The target was primosomal replication protein N from Pseudomonadota: MPDNRVVLSGQIVALDPLRFTPAGIPALNLTLGHRSKQVEAGMEREVECEVNVMAMGDLAQQTSRCKIGDGLNVQGFLAKKSRNSSHLVLHANRIELTDSYS

The starting binder was a nanobody of 122 residues, numbered sequentially along its chain: QVQLVESGGGLVQPGGSLRLSCAASGFTFSNTVMGWYRQAPGKQRELVARFLNEDFTEYADSVKGRFTISGDNAKNTVYLQMNSLKPEDTAVYYCNAVSYGKYNYRNYKEYWGQGTQVTVSS

Computed backbone of the complex, before any changes:
């Protein structure tokens, strides 16, 4: 089976309300803001991006209790937002809080 | 051997009220969304309401403010309180359960009751 595994840390910059899919499964959309320093072609560069994240089921319900600014480590796979979209969504299968900055 | 048994349907005049009940048995209800659908003759089945818990429910626009879904987890039962009933609410009402896996939520199972008739007629 070909690999499609993404691990990304960041902070929540947008958090949608919990909703039901048409099939009746809880779903949650959020935007994860990422900033880091990476090495590319032997040179250090600043990396900044925002990634759309979708969670389903119990993970959606649990993550809906988070707040904008919370740090997350998200594990999942990439897929198109819809079959006719060029936009990607990170479909989470694991989410962990990475900070307690209170 | 999952079973969903609806009750509480009947004939009622416009403006009246009915309370539907759905008793569920034969499965463990962690990660289960209960709901009500309805189907009028010659029409497609449509969502009426969904219930995950007291803080997370959904209603069709046509019933908002008139219908209330609630649940009793101790009895594995979901209720639909239907107020201010209109002739267009006439339909067979089906209880529905969607059970999804904790780690495999894309593999979900759907269960349906046999339905209970609601008729709103003067």
């Amino acid at each position: 089976m070909p690999d499609n595994r993404v691990v990304l840390s960041g902070q929540i910059v947008a958090l949608d309300p919990l909703r039901f899919t048409p099939a009746g499964i809880p779903a949650l959309n959020l935007t994860l803001g990422h900033r880091s320093k990476q090495v590319e072609a032997g040179m250090e560069r600043e990396v900044e991006c925002e990634v759309n994240v979708m969670a389903m089921g119990d993970l959606a319900q649990q993550t809906s209790r988070c707040k904008i600014g919370d740090g997350l480590n998200v594990q999942g796979f990439l897929a198109k937002k819809s079959r006719n979209s060029s936009h990607l969504v990170l479909h989470a299968n694991r989410i962990e809080l990475t900070d307690s900055y209170s | 051997q999952v079973q969903l048994v609806e009750s509480g349907g009947g004939l009622v005049q416009p403006g009246g009220s009915l309370r539907l009940s759905c008793a569920a048995s034969g499965f463990t209800f962690s990660n289960t969304v209960m709901g009500w659908y309805r189907q009028a003759p010659g029409k497609q089945r449509e969502l009426v309401a969904r219930f995950l818990n007291e803080d997370f429910t959904e209603y069709a626009d046509s019933v908002k403010g008139r219908f209330t879904i609630s649940g009793d987890n101790a009895k594995n039962t979901v209720y639909l309180q239907m107020n201010s009933l209109k002739p267009e609410d006439t339909a067979v009402y089906y209880c529905n359960a969607v059970s999804y896996g904790k780690y495999n939520y894309r593999n979900y199972k759907e269960y349906w009751g046999q339905g209970t008739q609601v008729t709103v007629s003067s």

The site on the target combined a largely nonpolar stretch, from L18 to P26, with M56, G57 and a more polar helix bearing D58, Q61, Q62 and S64. The binder's V33, R50, L52, F56 and E58 gathered around target F20, while its Y100, Y105 and Y108 lay against the neighbouring surface. All structures and binding outcomes here were predicted by computer, not measured. Each trial was compared with the reference, the best design up to that point.

The first trial replaced R with E at position 106, in CDR3, where the arginine had only grazed target F77. Predicted binding was far worse than for the reference. The variant had no reliable pose. Reversing the charge may have disturbed the loop or its electrostatic fit, but so faint a contact did not explain the loss.

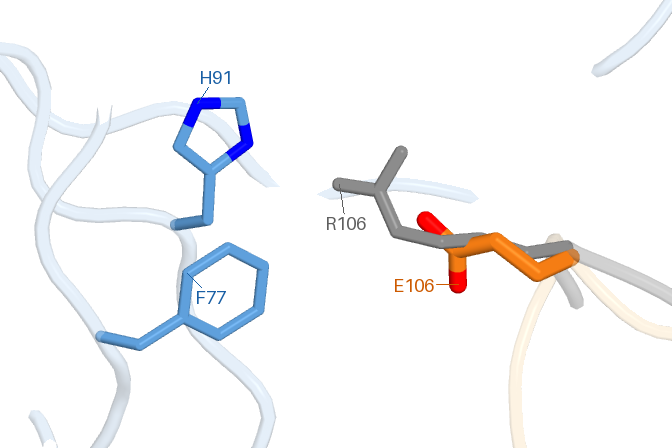
R to E at position 106, overlaid on the reference pose near target F77 and H91, with the old side chain gray, the new one orange and target residues blue. In every panel, a dashed line is a polar contact in that particular model; a bond that most other predictions lack is treated as absent in the text.

Trial 2 changed R to Y at position 50, in CDR2. The arginine had rested against target F20 and G24 and hydrogen-bonded to the backbone of P22. The variant's modelled binding was far weaker, and no dependable pose emerged. A rigid ring probably could not reproduce the reach and hydrogen bonding of arginine.

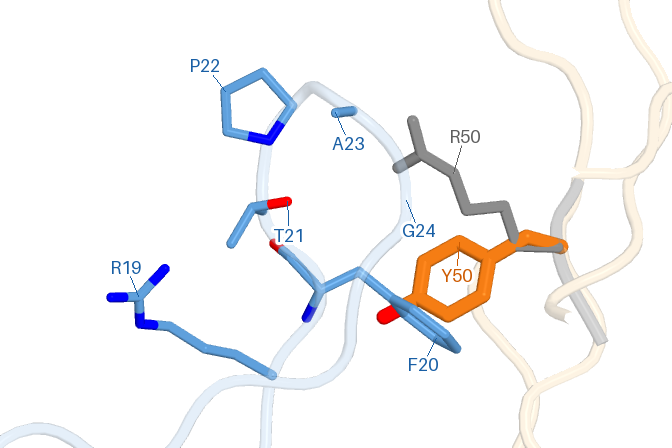
R to Y at position 50, overlaid on the reference pose beside target R19 through G24.

In trial 3, the replacement was F to M at position 56, a CDR2 residue that had covered target L18, R19, F20 and P26. It was expected to bind about as well as the reference. Methionine met the same residues, suggesting that a flexible nonpolar chain could stand in for the ring. The reference stayed unchanged.

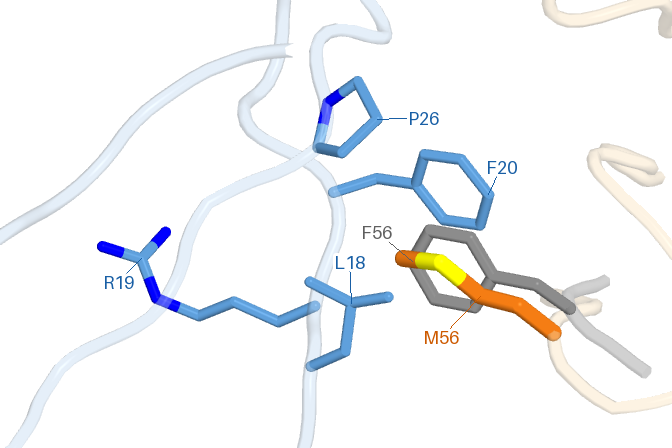
F to M at position 56, with target L18, R19, F20 and P26.

Trial 4 made the replacement N to Y at position 53, where the CDR2 asparagine had brushed target Q61. The prediction classed it as strongly affinity-reducing. The model could not place this variant with confidence; perhaps there was too little room for a ring beside the helix.

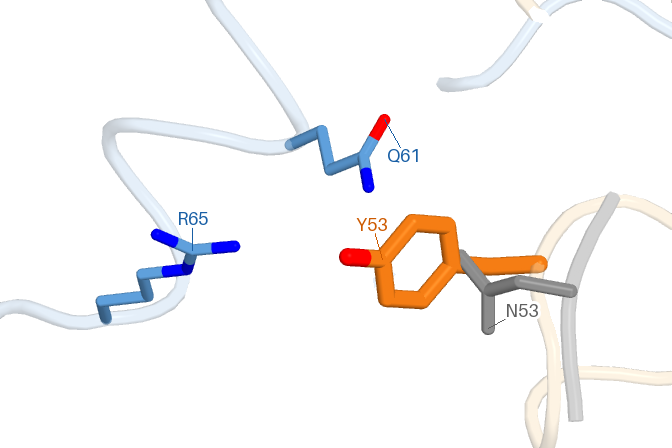
N to Y at position 53, overlaid on the reference pose near target Q61 and R65.

Trial 5 tested Y to K at position 100. This CDR3 tyrosine had lain across target I25, P26 and G57. Against the reference, the computed result was worse, and the pose was uncertain. Lysine presumably lacked the broad face needed to cover this patch and brought a charge into nonpolar surroundings.

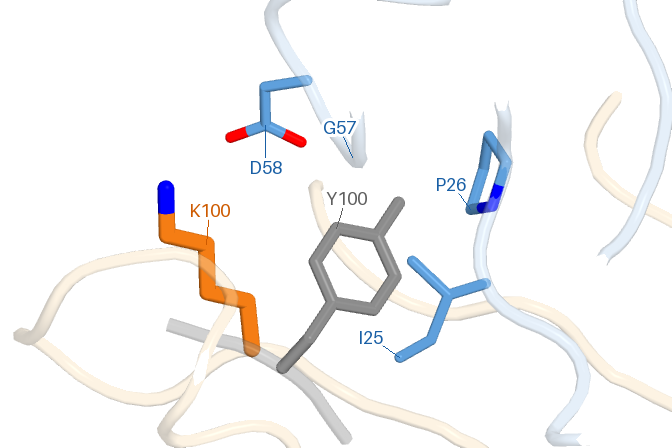
Y to K at position 100, with target I25, P26, G57 and D58.

Trial 6 combined L to A at position 52 with V to M at position 98. The leucine had pressed against target F20 and Q61, while the CDR3 valine had scarcely reached A23 and I25. Binding was predicted to be much weaker, with no trustworthy pose. Alanine may have left a cavity, or methionine may have crowded the interface; the two effects could not be separated.

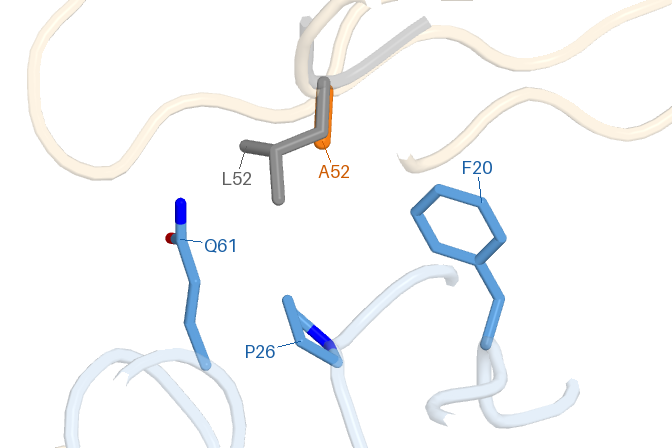
L to A at position 52, overlaid on the reference pose with target F20, P26 and Q61.

Trial 7 changed R to S at position 50, again replacing the side chain that met target F20, G24 and the P22 backbone. The model put this variant behind the reference and found no convincing pose. Serine was probably too short to span the gap. Since neither a small polar residue nor an aromatic one had served, the position seemed to need arginine's length and hydrogen-bond donors together.

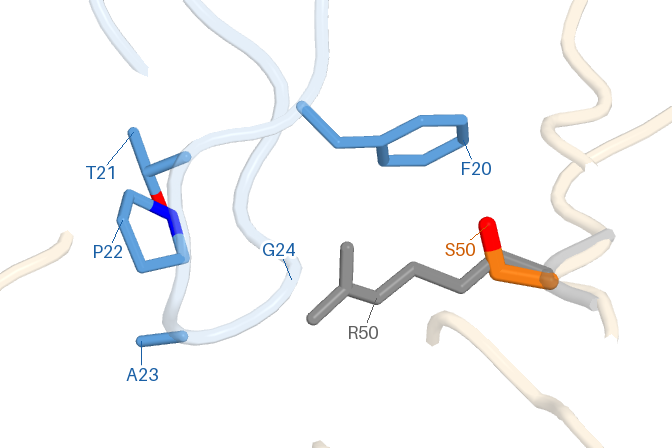
R to S at position 50, overlaid on the reference pose beside target F20 through G24.

Trial 8 introduced N to A at position 31, in CDR1, where the asparagine had made only glancing contact with target D58. The replacement was roughly neutral for predicted affinity and was not kept. Alanine touched D58 just as lightly, so the amide had apparently contributed little.

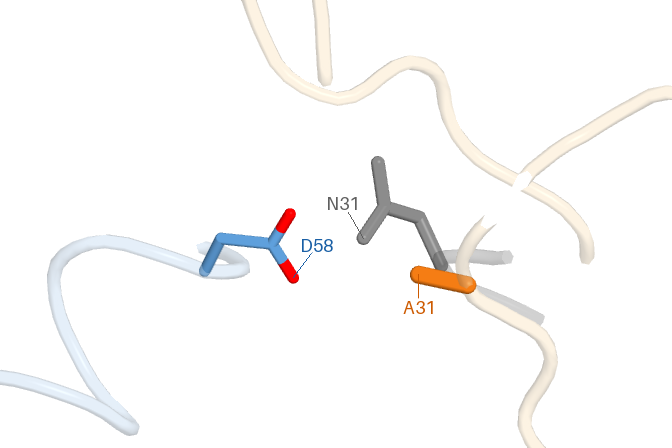
N to A at position 31, with target D58.

Trial 9 paired F to H at position 56 with Y to N at position 103. The phenylalanine had covered target L18, R19, F20 and P26; the CDR3 tyrosine had no persistent target contact. Predicted binding improved, and the pair entered the reference. Binder H56 kept only L18, which binder L52 now also reached, and N103 formed a backbone hydrogen bond with target D58. The new bond and rearranged packing may have outweighed the lost coverage, though neither replacement could be credited alone.

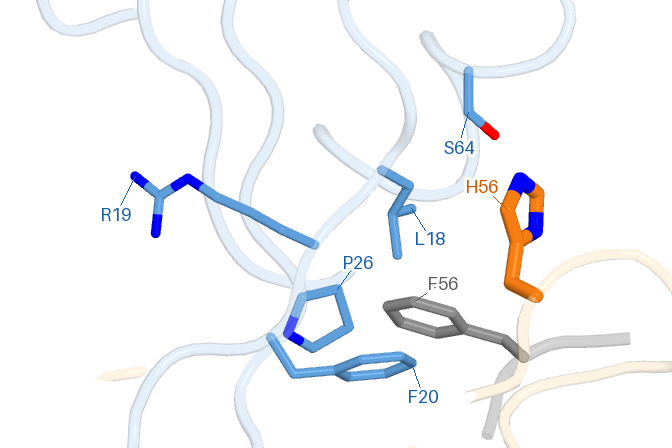
F to H at position 56, with target L18, R19, F20, P26 and S64.

Trial 10 changed V to S at position 33, a CDR1 residue that had sat against target F20 and P26. Its modelled binding was weaker than that of the reference. Serine kept F20 and hydrogen-bonded to the backbone of target G24, which binder V98 now also contacted. However, it gave up P26, binder R50 lost its bond to P22, and binder Y100 slipped off I25. The new hydrogen bond apparently did not repay the disruption around it.

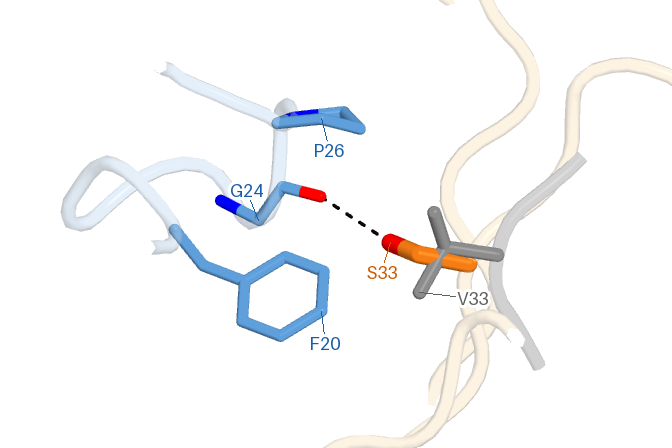
V to S at position 33, with target F20, G24 and P26.

In trial 11, the replacement was G to R at position 101, a CDR3 glycine without lasting target contact. This variant came out ahead in the prediction and became the reference. The arginine only skimmed target D58, but the neighbouring binder K102 now leaned on that residue. Added positive charge near the aspartate, or a less flexible loop, could have helped.

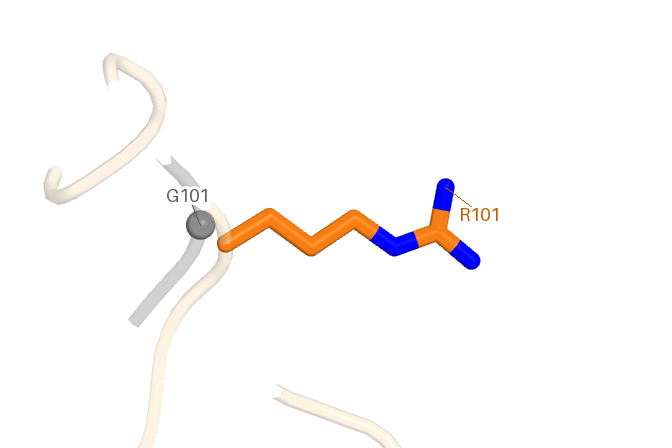
G to R at position 101, with no target residue close enough to be drawn.

Trial 12 tested N to Y at position 31, where the asparagine still lay at the fringe of target D58. The model rated it affinity-enhancing, and it was carried forward. Tyrosine settled against D58, while binder K102 lost its close contact there. The longer side chain probably bridged a gap that asparagine and alanine had left open.

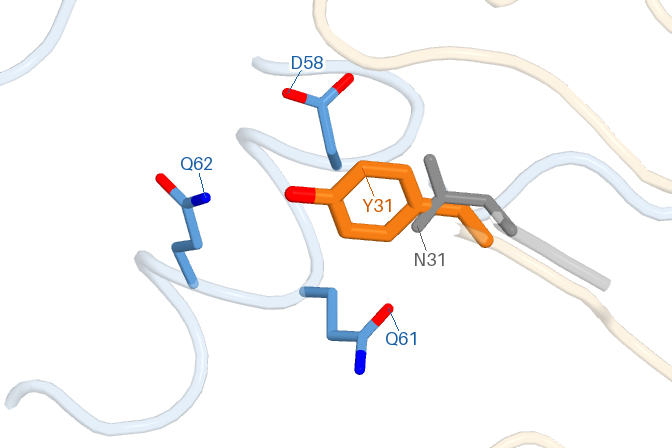
N to Y at position 31, with target D58, Q61 and Q62.

Trial 13 then changed Y to W at position 31, replacing the ring that rested on target D58. The computed outcome was worse than for the reference. Tryptophan reached Q61 and Q62 as well as D58, and binder K102 returned to D58, but binder Y100 lost the contact it had by then made with that aspartate. The bulkier ring may have shifted CDR3, so touching more of the target brought no benefit.

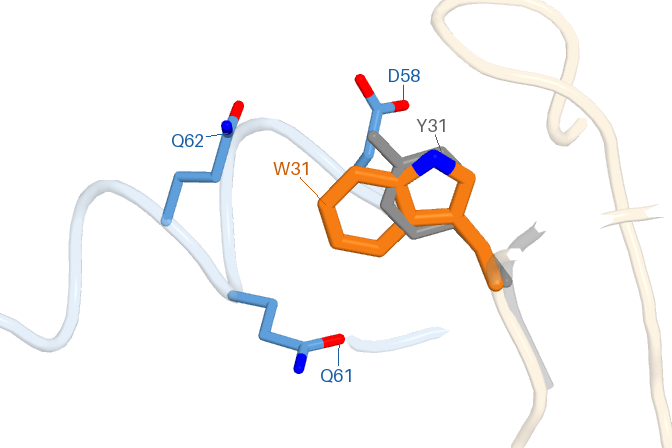
Y to W at position 31, with target D58, Q61 and Q62.

Trial 14 exchanged K for R at position 102, where the CDR3 lysine only grazed target D58. Predicted binding was on par with the reference, which was retained. Arginine made equally slight contact, as might be expected when one long, positive side chain replaced another at the rim.

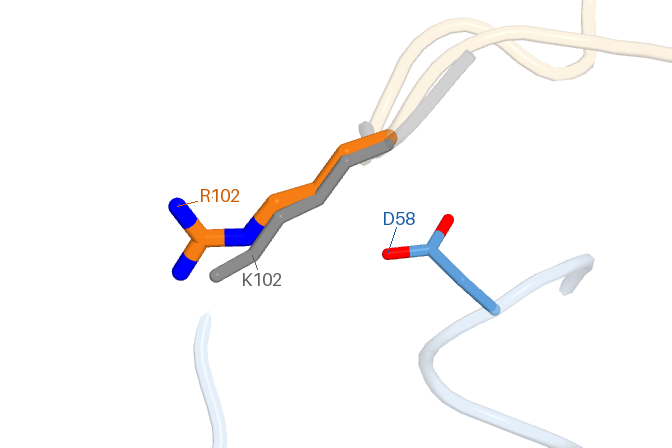
K to R at position 102, with target D58.

Trial 15 combined H to W at position 56 with Y to S at position 100. In the reference, the histidine lay against target L18 and S64 and hydrogen-bonded to S64, while the tyrosine covered I25, P26, G57 and D58. The variant was expected to fall far behind, and its pose was unresolved. Losing the tyrosine ring was a plausible cause, consistent with the lysine trial, but tryptophan could also have fitted poorly beside S64.

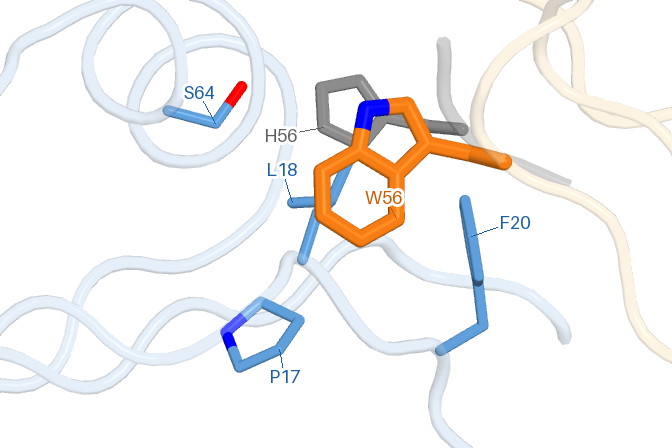
H to W at position 56, with target P17, L18, F20 and S64.

Trial 16 made the replacement Y to F at position 31, removing the hydroxyl from the ring beside target D58. It was predicted to reduce affinity. Phenylalanine still met D58, but binder Y100 no longer did, as had happened with tryptophan. Tyrosine's size and polar tip thus seemed to suit this acidic edge, although no hydrogen bond from the hydroxyl was identified.

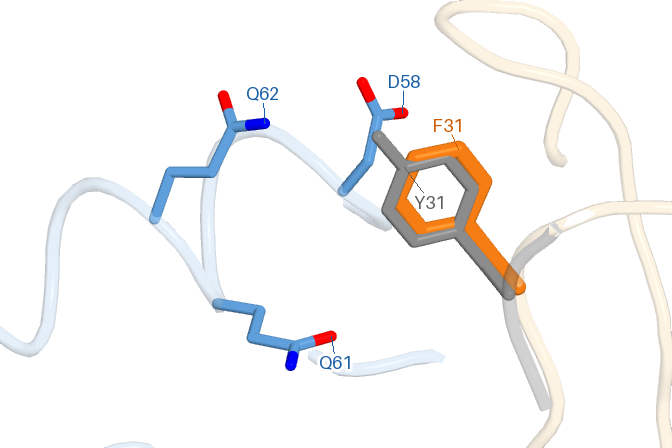
Y to F at position 31, with target D58, Q61 and Q62.

Trial 17 restored two starting residues, through Y to N at position 31 and H to F at position 56. The tyrosine had rested on target D58, and the histidine had met L18 and bonded to S64. Modelled binding was far worse. Binder N31 hardly reached D58, and F56 covered L18, R19 and F20 but left S64. Binder L52 also lost L18, and binder Y105 lost G57. Given trial 12, removing the tyrosine probably explained some of the drop; the histidine's share was not isolated.

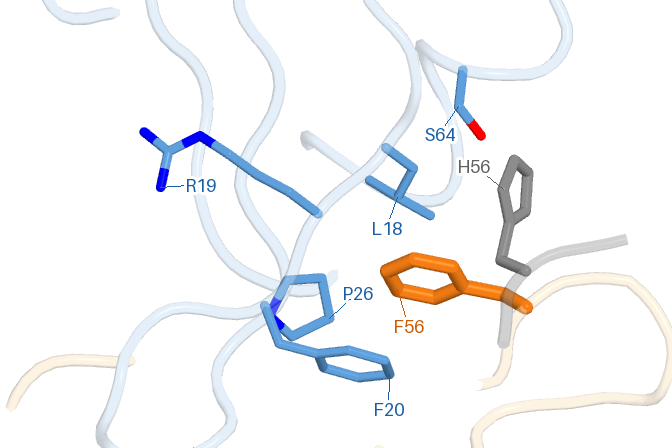
H to F at position 56, with target L18, R19, F20, P26 and S64.

Trial 18 changed N to T at position 53, the asparagine that brushed target Q61. Predicted binding was about equal to that of the reference, which stood. Threonine touched Q61 just as faintly, suggesting that this position accepted another small polar residue where it had not accepted tyrosine.

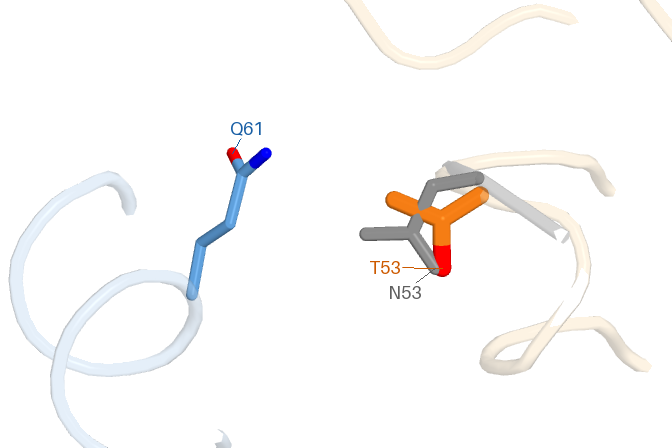
N to T at position 53, with target Q61.

The best design overall was that of trial 12, carrying N to Y at position 31, F to H at position 56, G to R at position 101 and Y to N at position 103. It was predicted to bind far better than the starting nanobody, with moderate confidence in the modelled interface.

Its sequence was: QVQLVESGGGLVQPGGSLRLSCAASGFTFSYTVMGWYRQAPGKQRELVARFLNEDHTEYADSVKGRFTISGDNAKNTVYLQMNSLKPEDTAVYYCNAVSYRKNNYRNYKEYWGQGTQVTVSS

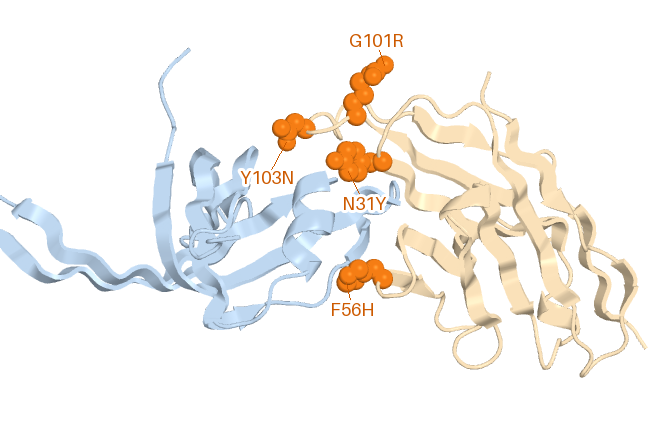
The whole final complex, with the target pale blue, the binder pale orange and the side chains that differ from the start as orange spheres.

The predictions favored a binder that covered the target's nonpolar stretch closely. That meant a small nonpolar valine at position 33 against F20 and P26, a long arginine at 50 reaching the P22 backbone, and a tyrosine at 100 across I25, P26, G57 and D58. Binder L52, E58, Y105 and Y108 completed this surface, though none was tested alone.

Around target D58, the predictions favored tyrosine at binder position 31 over smaller residues, phenylalanine or tryptophan, and arginine over glycine at 101; lysine and arginine served equally at 102. Histidine at 56, bonding to target S64, and asparagine at 103, with its backbone bond to D58, were favored as a pair. The changes to avoid, by the same predictions, were a large ring at 53, a charge reversal at 106, and any replacement that traded away the close fit of positions 33, 50 or 100, even for a new hydrogen bond.